The target was a KTSC domain-containing protein from Bacteroidota.

Target sequence: MKRIIEYRKLFNVTREANLADLKKVYRNLVKEWHPDKFQDGDPKKEEAELKSQEIIEAYSFLVSISPETHALTKDEYTEVINTEMIEDFQYKGMALKITFQNGNVYEYFNVQPSVYNKMRSTPTLERFARRHILSSYTFRKVMNTKGDN

Starting antibody Fv (heavy chain HC and light chain LC, each numbered sequentially): VH: EVQLQESGPSLVKPSQTLSLTCSVTGDSVSKRASSWIRKFPGNKLEYMGYIRASGGIYYHPSLKSRISITRDTSKNQYYLQLNSVTTEDTATYYCARGFGDYWGQGTSVTVSS VL: DIVLTQSPATLSVTPGDSVSLSCRASQSIEDYLHWYQQKSHESPRLLIKYASKLESGIPSRFSGSGSGTDFTLSINSVETEDFGMYFCQQSFNRPWTFGGGTKLEIK

This is the structural model for those sequences.
Amino acid sequence: MKRIIEYRKLFNVTREANLADLKKVYRNLVKEWHPDKFQDGDPKKEEAELKSQEIIEAYSFLVSISPETHALTKDEYTEVINTEMIEDFQYKGMALKITFQNGNVYEYFNVQPSVYNKMRSTPTLERFARRHILSSYTFRKVMNTKGDN
Amino acid sequence: EVQLQESGPSLVKPSQTLSLTCSVTGDSVSKRASSWIRKFPGNKLEYMGYIRASGGIYYHPSLKSRISITRDTSKNQYYLQLNSVTTEDTATYYCARGFGDYWGQGTSVTVSS
Amino acid sequence: DIVLTQSPATLSVTPGDSVSLSCRASQSIEDYLHWYQQKSHESPRLLIKYASKLESGIPSRFSGSGSGTDFTLSINSVETEDFGMYFCQQSFNRPWTFGGGTKLEIK
């Protein structure tokens, strides 16, 4: 997915980076781009503010799709997908966003249009999702996206 | 507290259109799925259909040719329209939030000449 | 369509009794079964989702069990407020269907 690729490029990491690797890169990038390193009126201060926000967003995103994060949240995820009905779903840019009745939202990446079309038409929506989507894609729990860590 | 209230006619003639309104308070109609369920004489329940928060619609196959579920977010209401009614459509009609998490009071509709 | 058969049709009990209500599906519906209560002149109320998940605000004397085709709603020590109709509903396959109901009444 384009966003995954862009954020990994920003962090100069591969998909094999663990949470410790991501945290190290994050700390270095925040240090490099901290707006307080630039004087008021310097064009680079405004650039640093935008870059710092992008770094925070990228870190939050890359942490959220990490296999280590999924392992740490496995019990929570397992309970949701086994006990909550799908309230709604939306598809845009090969990303499938699923809202469950308890309010939890998950985003699944690189979902082909044919899979989405089957999801829309199936009479067994929850079984289809459970068998073919909920454990089959890179995903993240959608959190408050304001960028604070 | 979320509250749902059905309103509309209690008597409709065969071949006419049944139009019902569900008024929602305590929550936005657009946040959750909005459903219609009816209860026939003899306690038989039928899940008629719903509209999802994103606008996705489901209708019971036996009703698909004559049912419409719509909403108006500015009035915080959603609607059932059932065309070409017969005496077999006589029932108590309920609106519900989500797919049945919370139900309205119900409104009794008789289809009779 | 998936048929849900509830039994008994009527169950007469004294407050304090413990009871079980049955719902049987015409095919496996895994755990996609939900229980509702409807008291006289009231709206249906969701009690249990996914066979056994008790909804928030529902008294703990209610419990659900089963999977596949056979499901049970249990009420431990029935209270006077529990009398009314009980319906099961499946969400395994569309169209979603309800059972015919069990009337729980005072003996």

All structures and outcomes here came from computational prediction, not from laboratory measurement.

The first design carried HC Arg52→Phe in CDR-H2, where the arginine hydrogen-bonded to the backbone of target Glu87 and lay against target Asp88. It ranked far worse than the starting antibody, which remained the running best. The complex could not be modelled reliably. A rigid, nonpolar ring may have fitted poorly beside this acidic strand.

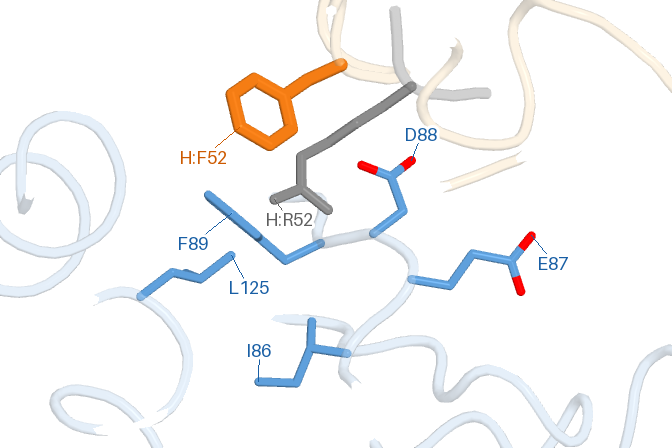
HC Arg52→Phe near target Glu87 and Asp88, with the old side chain gray, the new one orange and target residues blue. Dashes in these pictures mark polar contacts in a single prediction; the text goes by what most predictions agree on, which may be fewer bonds.

HC Ala53→Pro replaced a neighboring residue that only grazed target Asp88. This design was predicted to bind far better and became the running best. Proline rested against target Glu87 and Asp88, and HC Ser54 gained a hydrogen bond to the target Phe89 backbone, although LC Lys49 lost its salt bridge to target Glu84. The ring probably added contact while stiffening the loop.

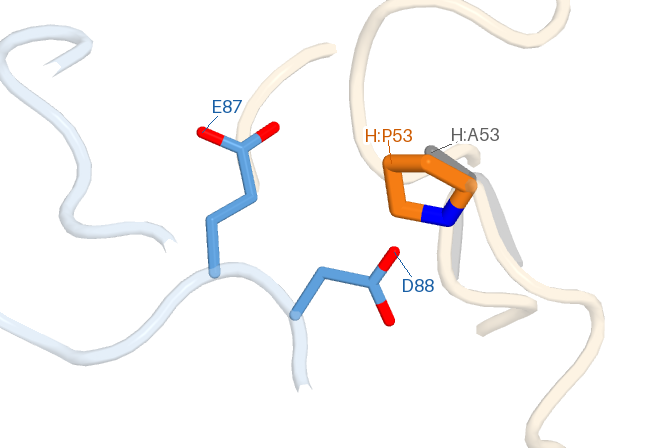
HC Ala53→Pro beside target Glu87 and Asp88.

In CDR-L3, LC Phe92→Trp enlarged a ring that lay against target Arg127. The modelled interface deteriorated sharply, and phenylalanine was retained. With no dependable pose the cause was uncertain, but the indole may have been too large for the site.

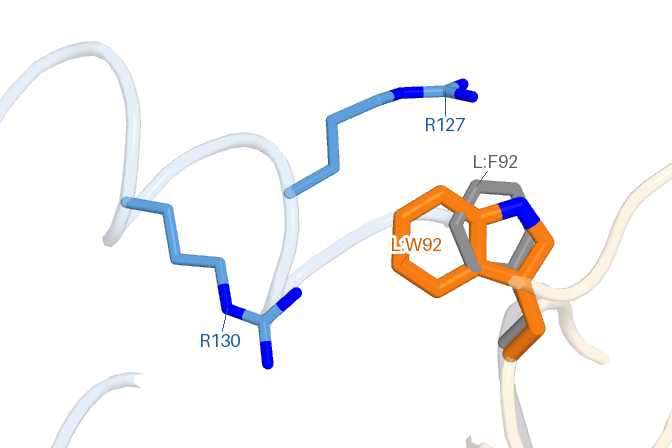
LC Phe92→Trp near target Arg127 and Arg130.

The next design combined HC Asp101→Tyr + LC Ser91→Trp + LC Arg94→Trp + LC Trp96→Leu. On the target, the aspartate had brushed Gln101, the serine had brushed Met85 and Glu126, and the tryptophan had contacted Met85. The arginine had engaged Pro123, Leu125 and, through a salt bridge, Glu126. The design ranked about level with the running best and was not kept. HC Tyr101 hydrogen-bonded to target Glu84 and Gln101, and LC Trp91 covered target Met85 and Glu126. These gains may have been offset as LC position 94 lost its salt bridge and backbone hydrogen bond and LC Leu96 left target Met85.

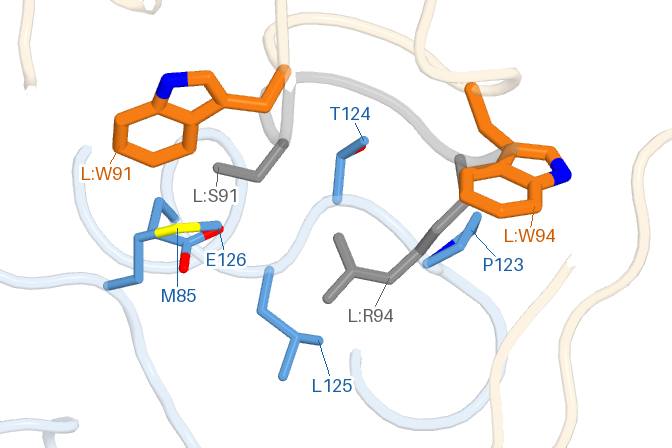
LC Arg94→Trp + LC Ser91→Trp with target Met85, Pro123 and Glu126.

HC Phe99→Leu shrank a CDR-H3 side chain that rested on target Met85 and Glu87. Predicted binding was essentially unchanged, so phenylalanine stayed. Leucine kept only the Met85 contact, suggesting that the ring's reach to Glu87 was dispensable.

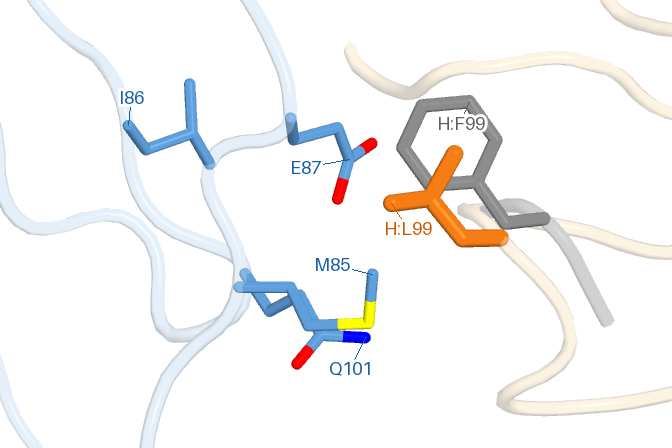
HC Phe99→Leu near target Met85 and Glu87.

HC Arg32→Lys + HC Pro53→Ala + HC Gly98→Ser + LC Asp31→Asn were tested together. The arginine had formed a salt bridge with target Glu87, and the proline had contacted Glu87 and Asp88. The glycine backbone had bonded to target Gln101, while the aspartate had skimmed target Asn82. The modelled interface neither improved nor deteriorated, and the set was dropped. HC Ser98 hydrogen-bonded to target Glu87 and Gln101, and LC Asn31 to target Arg130 and the Asn82 backbone. These bonds may have compensated for the loss of the proline and the salt bridge.

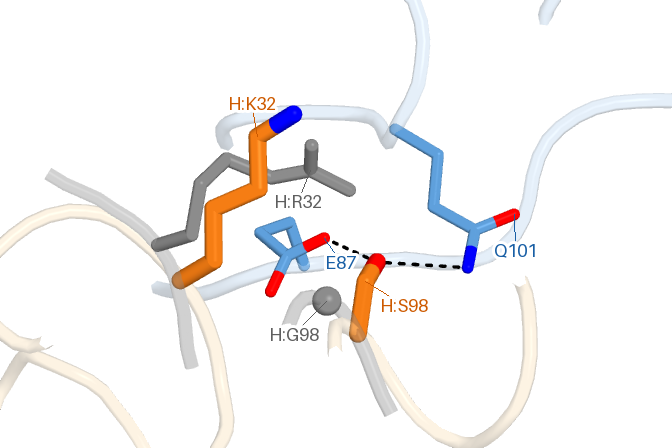
HC Gly98→Ser + HC Arg32→Lys beside target Glu87 and Gln101.

Another design carried HC Ser54→Glu + HC Phe99→Asn + LC Asp31→Ser + LC Asn93→Gly. The serine had hydrogen-bonded to target Asp88 and the Phe89 backbone. The other residues had touched target Met85 and Glu87, Asn82, and Pro123 and Thr124, respectively. The design was predicted to bind far worse and was discarded. It gave no trustworthy pose. Repulsion between the new glutamate and target Asp88 was plausible, but no mutation could be singled out.

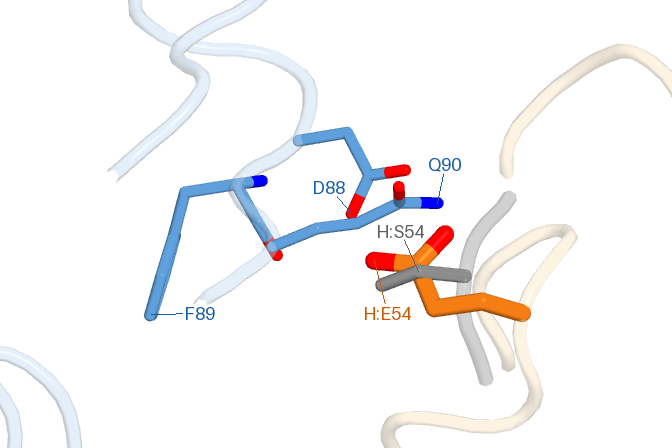
HC Ser54→Glu, laid onto the earlier design's pose, near target Asp88, Phe89 and Gln90.

HC Gly98→Ser was then made alone, at a position whose backbone bonded to target Gln101. The modelled interface improved, making this the running best. Serine preserved that bond and added one to target Glu87, while HC Arg32 gained a bond to the target Gln101 backbone. A small hydroxyl donor apparently suited the nearby carboxylate.

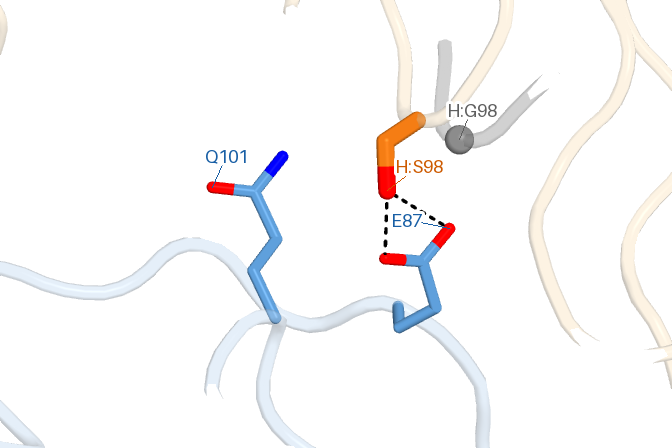
HC Gly98→Ser with target Glu87 and Gln101.

HC Phe99→Gly + LC Tyr32→Phe + LC Ser91→Ala + LC Asn93→Ser trimmed side chains on both chains. The phenylalanine had covered target Met85 and Glu87, and the tyrosine had lain along target Glu126, Arg127 and Arg130, hydrogen-bonding to both arginines. The serine had grazed target Met85 and Glu126, and the asparagine had touched target Thr124. The ranking hardly moved, and the running best stood. LC Phe32 kept the ring contacts, LC Ala91 met target Met85, and HC Gly99 and LC Ser93 made only faint contact. The deleted groups seemed nonessential in this combination.

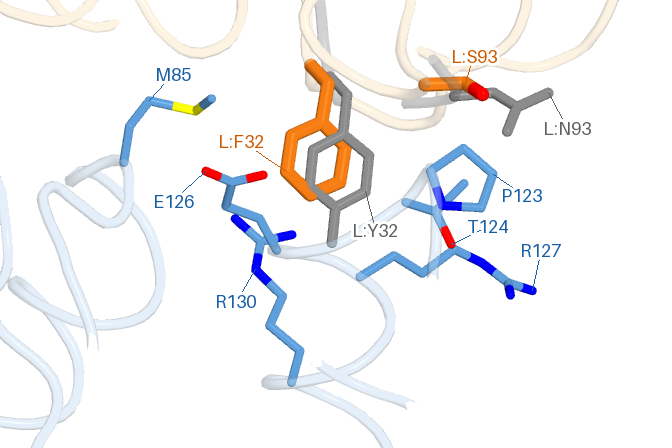
LC Tyr32→Phe + LC Asn93→Ser near target Thr124, Glu126, Arg127 and Arg130.

HC Ser28→Ala + HC Gly56→Ile + HC Asp101→Leu + LC Ala51→Val altered peripheral positions, of which only the aspartate had touched the target, lightly, at Gln101. This design ranked better, and the whole set entered the running best. HC Ile56 settled against target Phe89, HC Leu101 still only brushed target Gln101, and the others made no steady contact. The new hydrophobic pairing was a plausible contributor, though it was not tested alone.

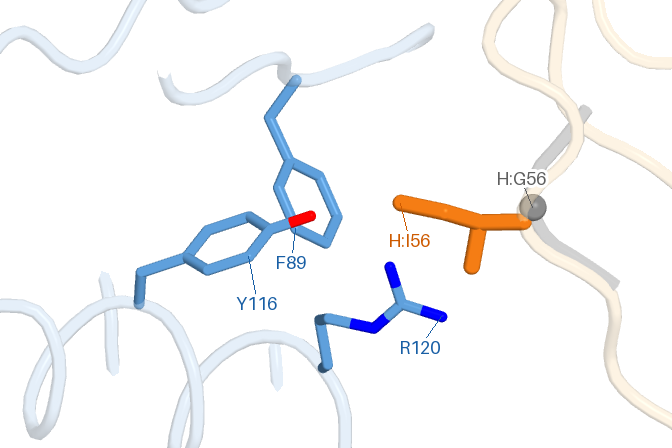
HC Gly56→Ile near target Phe89, Tyr116 and Arg120.

The following design carried HC Ile56→Arg + HC Ser98→Ile + HC Phe99→Trp + LC Ser91→Asp. The original residues had, respectively, contacted target Phe89, bonded to Glu87 and Gln101, covered Met85 and Glu87, and grazed Met85. Predicted binding was far worse, and the mutations were rejected. HC Arg56 only skimmed target Phe89 and Arg120, HC Ile98 lost the bond to target Glu87, and LC Asp91 put a charge near target Met85. Together these changes may have outweighed new hydrogen bonds from HC Trp99 to target Glu87 and the Ile86 backbone.

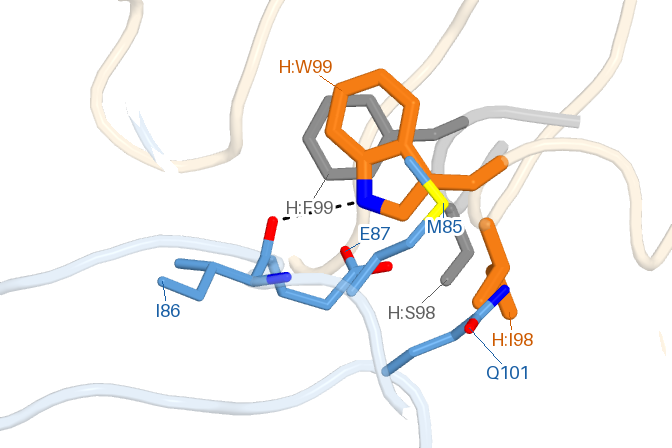
HC Phe99→Trp + HC Ser98→Ile with target Met85, Ile86, Glu87 and Gln101.

HC Leu101→Arg placed a charge where leucine had brushed target Gln101. The design ranked about the same, so leucine remained. Arginine formed a salt bridge with target Glu84 and bonded to the Gln101 backbone. However, salt bridges from HC Arg32 to target Glu87 and from LC Glu30 to target Arg131 disappeared, possibly cancelling the gain.

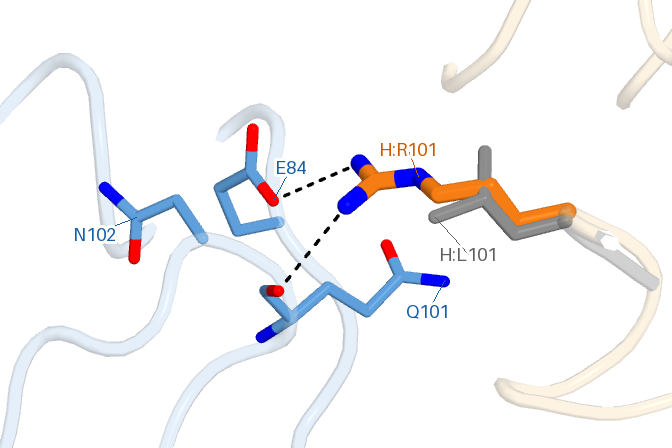
HC Leu101→Arg near target Glu84 and Gln101.

HC Phe99→Ile + LC Ser91→Arg + LC Asn93→Tyr + LC Arg94→His changed both CDR3 loops. The phenylalanine and serine had flanked target Met85, the asparagine had touched target Thr124, and the arginine had bonded to the backbone of target Thr122 and Pro123. The modelled interface held steady, and nothing was carried forward. HC Ile99 left target Met85, which LC Arg91 now contacted. LC Tyr93 lay over target Pro123 and Thr124, and LC His94 kept the backbone bond to Pro123. These surfaces appeared to accept varied side chains.

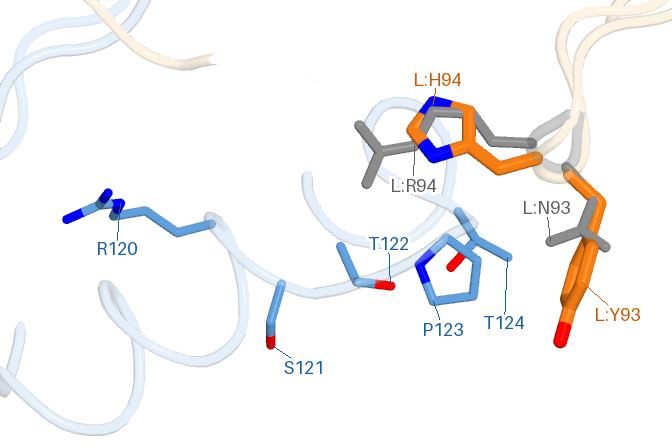
LC Arg94→His + LC Asn93→Tyr beside target Thr122, Pro123 and Thr124.

On its own, LC Tyr32→Phe removed the hydroxyl from a CDR-L1 residue that hydrogen-bonded to target Arg130 and the Arg127 backbone. The design was predicted to bind about equally well and was not adopted. Phenylalanine still lay along target Glu126, Arg127 and Arg130, suggesting that the hydrogen bonds added little.

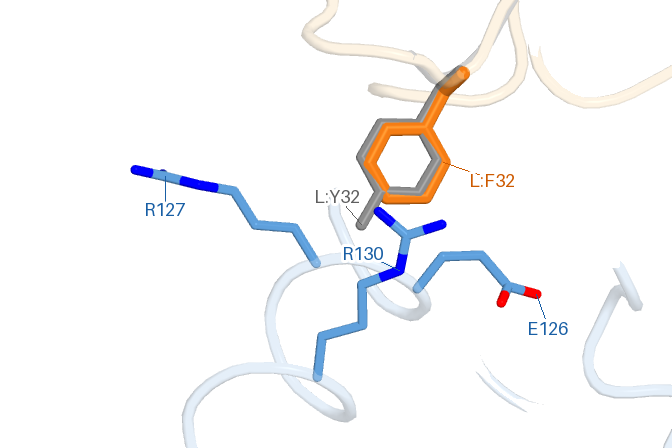
LC Tyr32→Phe against target Glu126, Arg127 and Arg130.

HC Arg32→Lys replaced a CDR-H1 residue that formed a salt bridge with target Glu87 and bonded to the Gln101 backbone. The ranking showed no real change, and arginine stayed. Lysine kept that bond and still touched Glu87 without the salt bridge, which therefore seemed dispensable.

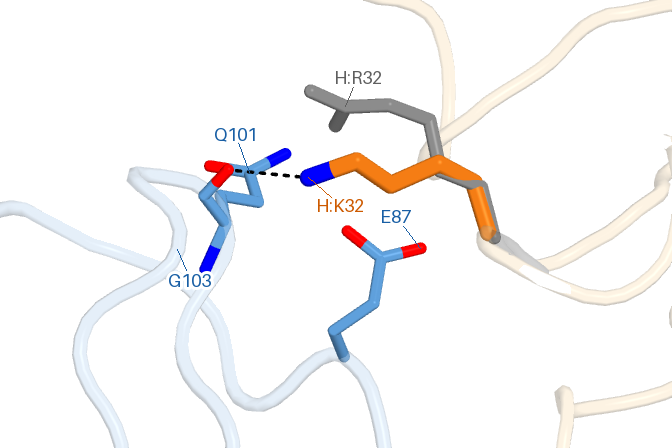
HC Arg32→Lys near target Glu87 and Gln101.

HC Arg52→Leu + HC Ser98→Asn + LC Asp31→Leu + LC Ser91→Val replaced polar residues. The arginine had bonded to the backbone of target Ile86 and Glu87, and the HC serine to Glu87 and Gln101. The aspartate had paired with target Arg130, and the LC serine had grazed Met85. This design ranked alongside the running best without displacing it. HC Leu52 contacted target Glu87 and Asp88, HC Asn98 touched target Glu87, and LC Val91 met target Met85, while LC Leu31 lost contact. Packing may have replaced the polar bonds. Leucine's tolerance here hinted that the earlier phenylalanine at HC position 52 had been a problem of shape.

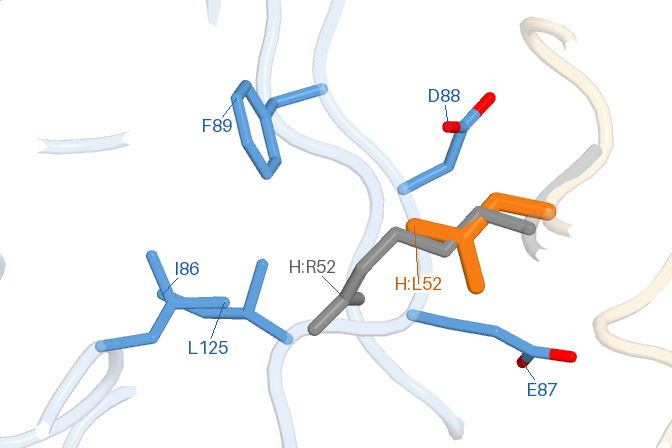
HC Arg52→Leu beside target Ile86, Glu87, Asp88 and Phe89.

The best design overall carried HC Ser28→Ala + HC Ala53→Pro + HC Gly56→Ile + HC Gly98→Ser + HC Asp101→Leu + LC Ala51→Val. It had a confidently modelled interface and was predicted to bind far better than the starting antibody.

Final sequence: VH: EVQLQESGPSLVKPSQTLSLTCSVTGDAVSKRASSWIRKFPGNKLEYMGYIRPSGIIYYHPSLKSRISITRDTSKNQYYLQLNSVTTEDTATYYCARSFGLYWGQGTSVTVSS VL: DIVLTQSPATLSVTPGDSVSLSCRASQSIEDYLHWYQQKSHESPRLLIKYVSKLESGIPSRFSGSGSGTDFTLSINSVETEDFGMYFCQQSFNRPWTFGGGTKLEIK

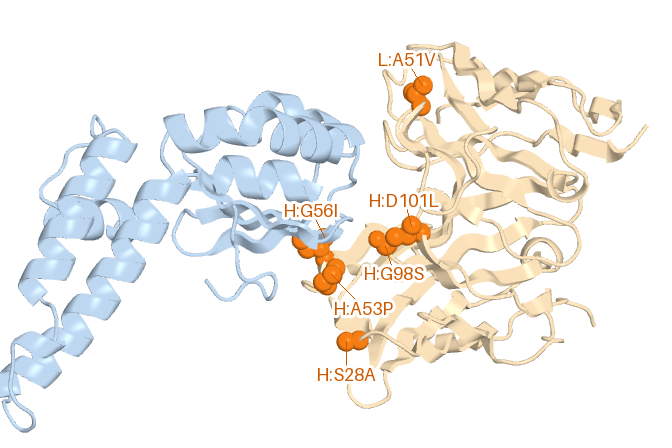
The final complex, with the target pale blue, the binder pale orange and side chains differing from the start as orange spheres.

Overall, the predictions favored a close fit to the target strand from Glu87 to Phe89. HC Pro53 and the small donor HC Ser98 had the clearest support, alongside hydrogen bonding from HC Ser54 and, less certainly, hydrophobic contact from HC Ile56. At the target's Arg127, Arg130 and Arg131, the favored designs presented single aromatic rings at LC positions 32 and 92, with acidic LC Glu30 and Asp31 nearby. LC Tyr50, LC Trp96 and HC Phe99 surrounded target Met85, though HC position 99 tolerated smaller residues, and extra polar bonds did not reliably help. The predictions disfavored phenylalanine at HC position 52 and tryptophan at LC position 92. Glutamate at HC position 54 and arginine at HC position 56 were also suspect, but only on evidence from combined mutations.